The target is the gliding motility lipoprotein GldH from Phocaeicola paurosaccharolyticus, or possibly one domain of it. Its site consists mostly of loops that mix aromatic, aliphatic and charged side chains with exposed backbone.

Target sequence: MKINSYIILLFTLSLASCQCNTKYHSYCSTSTGGWHKGDTLSYEIPSNLEKGEYIIEVGIRHSGIYKYKNIWIEVANNFTDSKKIKCDSIQLILADKEGNWLGKGISGLYQKDSLLTKKFTVTNSNKAKISVRHIMRDKNLPGIRDFGIKLIKVSN

Starting minibinder, 94 residues: NDEPEPISKRKNARNLVRFLRHERPAFAKRLQEVKASGEASSRVMRLLERLYEYVMEEAESDDDDDDLDEFFEEEGIDEEELSAVVEILARIAQ

The binder's N-terminal loop runs along target K67 to N70, while its first helix lies against target I65 and the loop from E98 to W101. All structures and outcomes here are computed predictions, and none rests on a binding measurement.

## Round 1: N-terminal loop and first helix

N1D+E5Q+K11E+R14A is predicted to impair binding severely. Beforehand, binder N1 and E5 form backbone hydrogen bonds along target K69, N70 and W72, binder K11 rests against target E98, and binder R14 hydrogen-bonds to target G99 and N100. The variant cannot be placed reliably, and no single substitution can be blamed. The starting design remains the current lead.

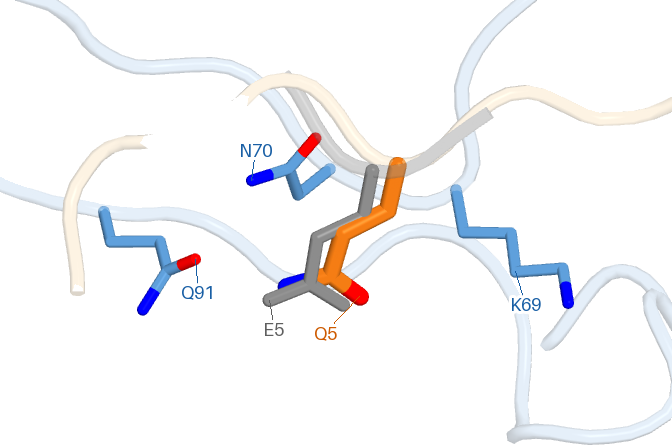
E5Q beside target K69, N70 and Q91, with the old side chain gray, the new one orange and target residues blue. In every panel, a dashed line is a polar contact in that particular model; the discussion ignores those that don't recur across predictions.

## Round 2: Positions 1, 6, 11 and 14

N1Q+P6I+K11N+R14Y is predicted to diminish binding greatly. Besides changing positions 1, 11 and 14 again, it removes a proline that lies against target Y68. A more flexible loop may contribute, but no dependable complex emerges to support that inference.

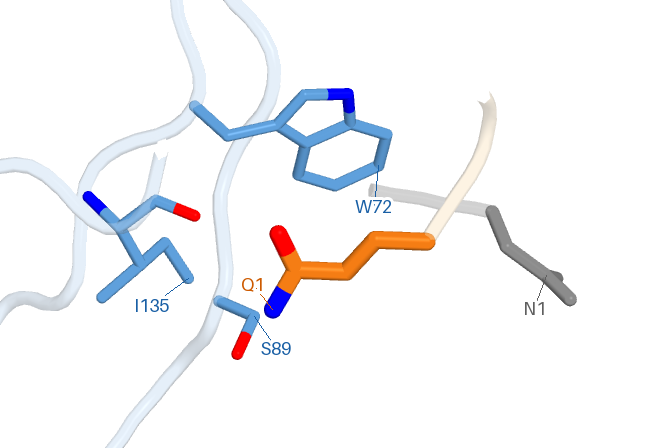
N1Q near target W72, S89 and I135.

## Round 3: Positions 14 and 93

R14M+A93V is predicted to impair binding. Methionine cannot reproduce arginine's hydrogen bonds to target G99 and N100, while valine touches target I65 as alanine does. Binder N15 also loses its bond to target G99, although binder K11 gains contacts on that loop. The effects cannot be separated, and both substitutions are dropped.

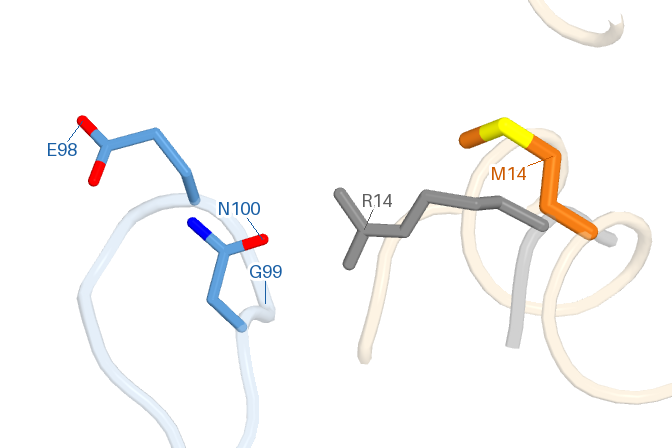
R14M beside target E98, G99 and N100.

## Round 4: Glutamine at 11

On its own, K11Q is predicted to diminish binding. Glutamine keeps the contact with target E98, reaches target G99 and hydrogen-bonds to target N100, so the contacts do not explain the loss. The starting design is still the current lead.

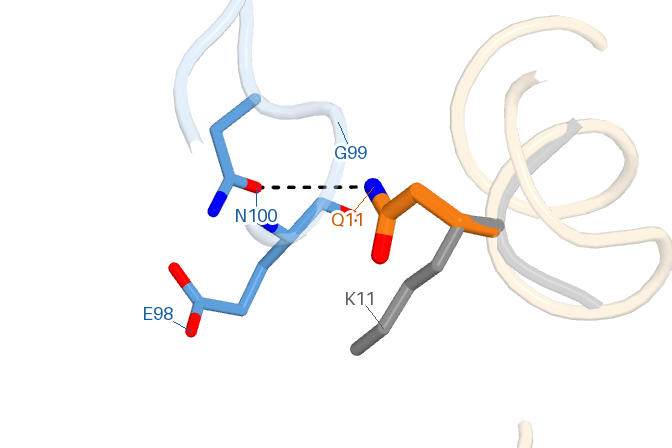
K11Q with target E98, G99 and N100.

## Round 5: Aliphatic residues at 14 and 16

R14L+L16V leaves predicted binding about unchanged and is not retained. Binder V16 still meets target I65. Leucine at 14 gives up the hydrogen bonds to target G99 and N100, while binder K11 engages both residues. The arginine therefore seems dispensable in this setting.

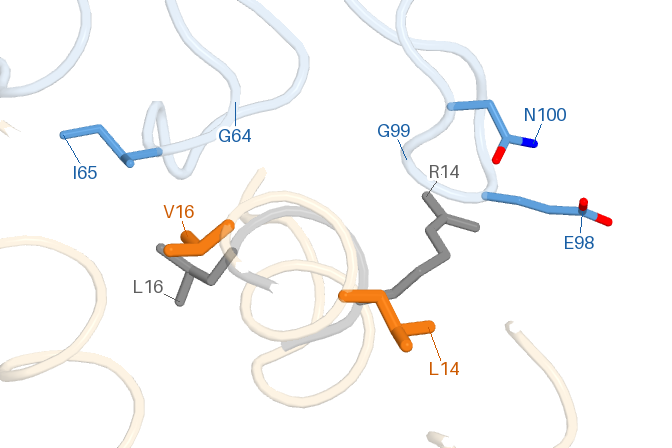
L16V and R14L with target G64, I65 and E98 to N100.

## Round 6: Positions 16 and 94

L16I+Q94N is predicted to improve binding and becomes the current lead. Isoleucine preserves the hydrophobic contact with target I65. Where binder Q94 only grazes target I65 and P142, the shorter asparagine settles against target G33 and I65 and hydrogen-bonds to the G33 backbone. Binder K11 also engages target G99 and N100. A better seated C-terminus may help, though neither substitution is tested alone.

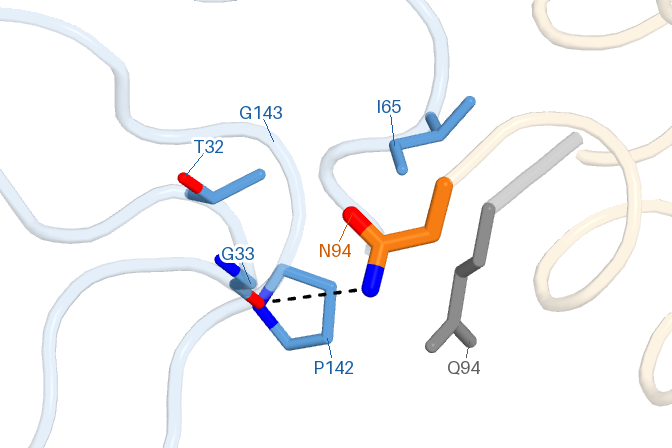
Q94N among target T32, G33, I65 and P142.

## Round 7: Glutamate at 62

With D62E, predicted binding stays much the same. Neither acidic side chain makes lasting contact with the target from this binder loop, and D62 is kept.

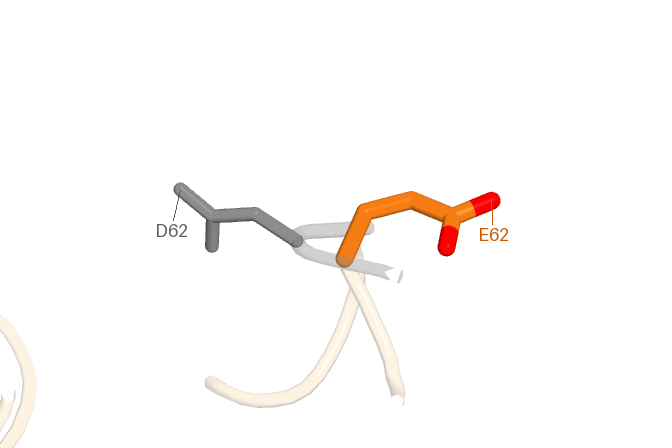
D62E, with no target residue near enough to show.

## Round 8: Positions 7, 15, 19 and 93

I7V+N15S+F19M+A93V is predicted to impair binding sharply. In the current lead, binder I7 nestles among target K67, Y68, K69, G99 and W101. Binder N15 touches target G64 and W101 and bonds to the G99 backbone, while binder F19 covers target S63, I65 and G108. Binder A93 only brushes target I65. Smaller side chains may leave gaps around target W101, but the variant has no trustworthy placement and is discarded.

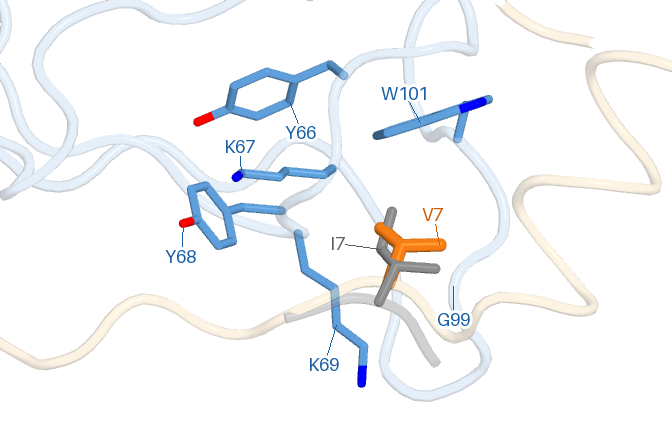
I7V surrounded by target Y66 to K69, G99 and W101.

## Round 9: Arginine at 94

N94R is predicted to diminish binding. Arginine lies against target P142 in place of asparagine's contacts with target G33 and I65, and binder F19 also parts from I65. The long, charged side chain probably fits this spot less well than a compact amide, and N94 stays.

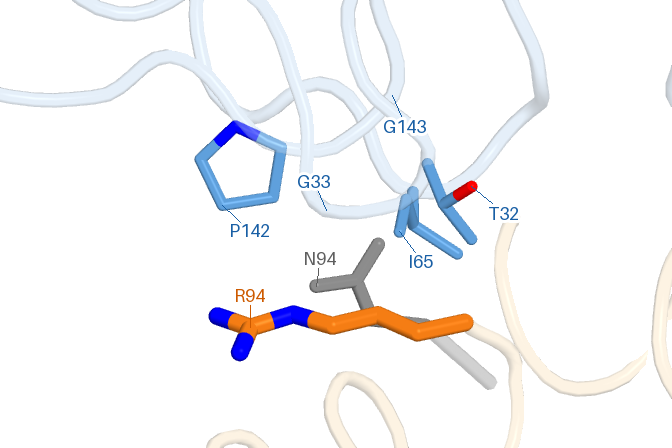
N94R near target G33, I65 and P142.

## Round 10: Serine at 19

F19S is predicted to leave binding essentially unaltered. The ring's packing against target S63, I65 and G108 gives way to glancing contact with target S107 and G108, and binder N94 loses its packing against target G33. A residue can evidently touch a broad surface without being essential. The current lead keeps F19.

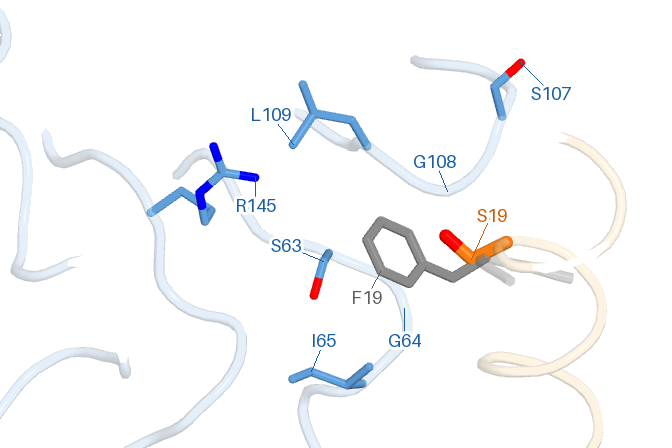
F19S with target S63 to I65, S107 and G108.

## Round 11: Positions 7 and 15

I7K+N15S is predicted to diminish binding drastically, and no reliable complex results. Lysine would put a positive charge where isoleucine packs between target K67, K69 and W101, and serine may be too short for asparagine's bond to target G99. N15S also appears in round 8, so either position could be responsible. Neither substitution is kept.

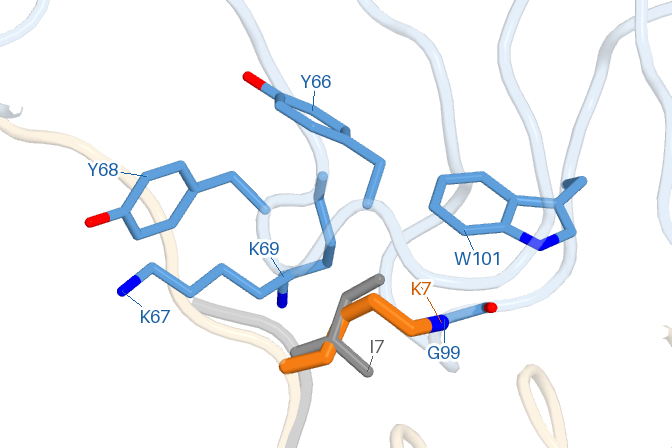
I7K among target K67, Y68, K69 and W101.

## Round 12: Glutamine at 79

E79Q is predicted to boost binding and joins the current lead. Neither residue contacts the target steadily, but further along the fourth helix binder V86 now meets target P142, binder E87 hydrogen-bonds to target N140, and binder A90 touches target G33. In exchange, binder N15 and N94 lose their bonds to the target backbone, and binder F19 leaves target G108. The effect appears indirect, perhaps because removing a charge lets the helix settle differently.

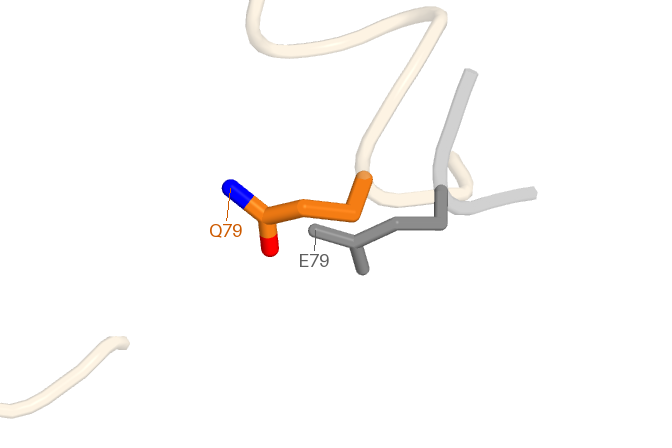
E79Q, with the old binder overlaid on the new pose and no target residue near enough to show.

## Round 13: Positions 16 and 90

I16L+A90Q is predicted to impair binding greatly and is set aside. Leucine still touches target I65, but glutamine loses alanine's fit against target G33 and P142, and binder V86 separates from P142 too. Binder K11 and N12 also lose packing contacts. Crowding at position 90 is a plausible cause, although the reversion at 16 may contribute.

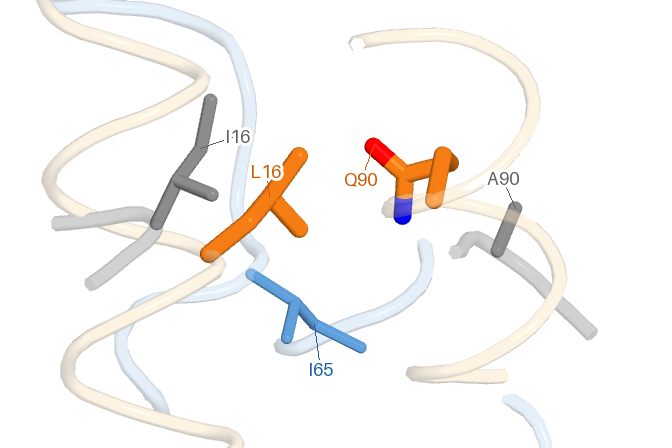
A90Q and I16L near target I65, with the old binder overlaid on the new pose.

## Round 14: Leucine at 3

The substitution E3L is predicted to diminish binding. The backbone hydrogen bond to target N70 survives, but leucine cannot form glutamate's salt bridge with target R137. Binder F19, V86 and E87 also lose contacts, while binder N94 regains some. The missing charge pair may explain the decline, and E3 is retained.

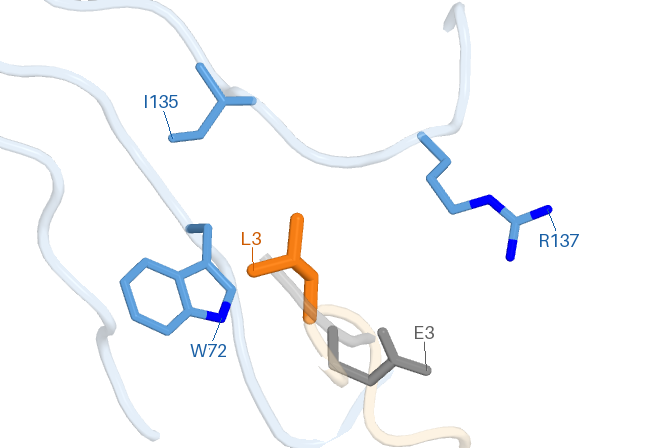
E3L beside target W72, I135 and R137.

## Round 15: Positions 2, 7, 11 and 13

D2L+I7L+K11E+A13G is predicted to improve binding and becomes the current lead. Binder L2 packs against target W72 and I135, a hydrophobic patch that aspartate hardly reaches. Binder L7 preserves isoleucine's contacts, and G13, like alanine, stays off the interface.

Binder E11 trades lysine's bond to target N100 for a salt bridge with target K69. Binder R14 gains hydrogen bonds to the backbone of target E98 and G99, and the binder E3 backbone bonds to target W72, while binder N12 and E87 lose contacts. The new packing and charge pairing may both help, but credit belongs to the set. K11E also occurs in round 1, which shows why an unfavorable combination does not rule out each of its members.

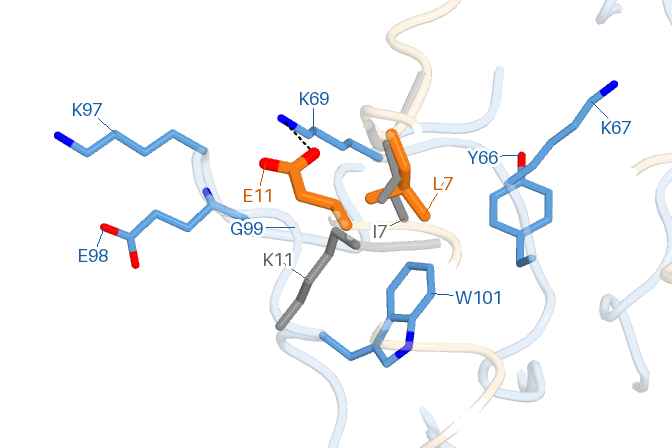
I7L and K11E with target K67, K69, E98, G99 and W101.

## The resulting design

The best design carries D2L+I7L+K11E+A13G+L16I+E79Q+Q94N, from rounds 6, 12 and 15, and is predicted to bind far better than the start.

Final sequence: NLEPEPLSKRENGRNIVRFLRHERPAFAKRLQEVKASGEASSRVMRLLERLYEYVMEEAESDDDDDDLDEFFEEEGIDQEELSAVVEILARIAN

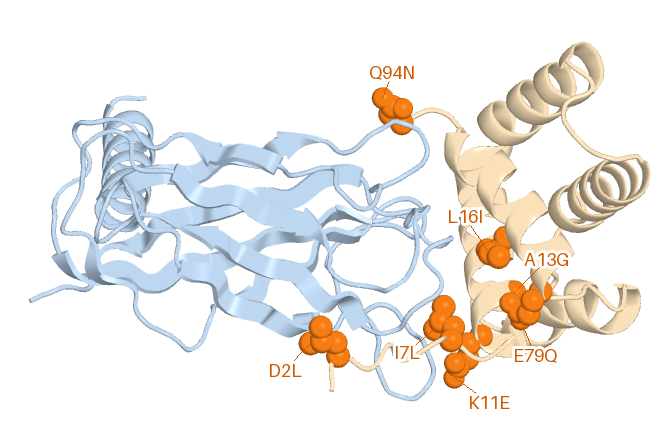
The whole final complex, with the target pale blue, the binder pale orange and side chains that differ from the start as orange spheres.

## What the target wants

The predictions favor an extended binder loop whose backbone, at positions 3, 5 and 7, bonds along target K67 to W72, with prolines at 4 and 6 against target Y68. They favor leucine at 2 for target W72 and I135, and leucine or isoleucine at 7 beside target W101. Glutamate is preferred to leucine at 3, although its salt bridge is absent from the final model.

In the first helix, the favored combination has glutamate at 11 facing target K69, hydrogen-bond donors at 14 and 15 facing the target G99 loop, and a branched aliphatic residue at 16 on target I65. Binder R14 and F19 can each be replaced in some settings. Near the C-terminus, the predictions favor neutral glutamine at 79, small hydrophobic residues at 86 and 90 against target P142, and asparagine at 94.

Substitutions to avoid, each predicted to impair binding alone, are E3L, K11Q and N94R. Shrinking or charging position 7 while shortening 15, adding bulk at 90, and the multiple changes of rounds 1 and 2 also look unfavorable, though that evidence comes only from combinations.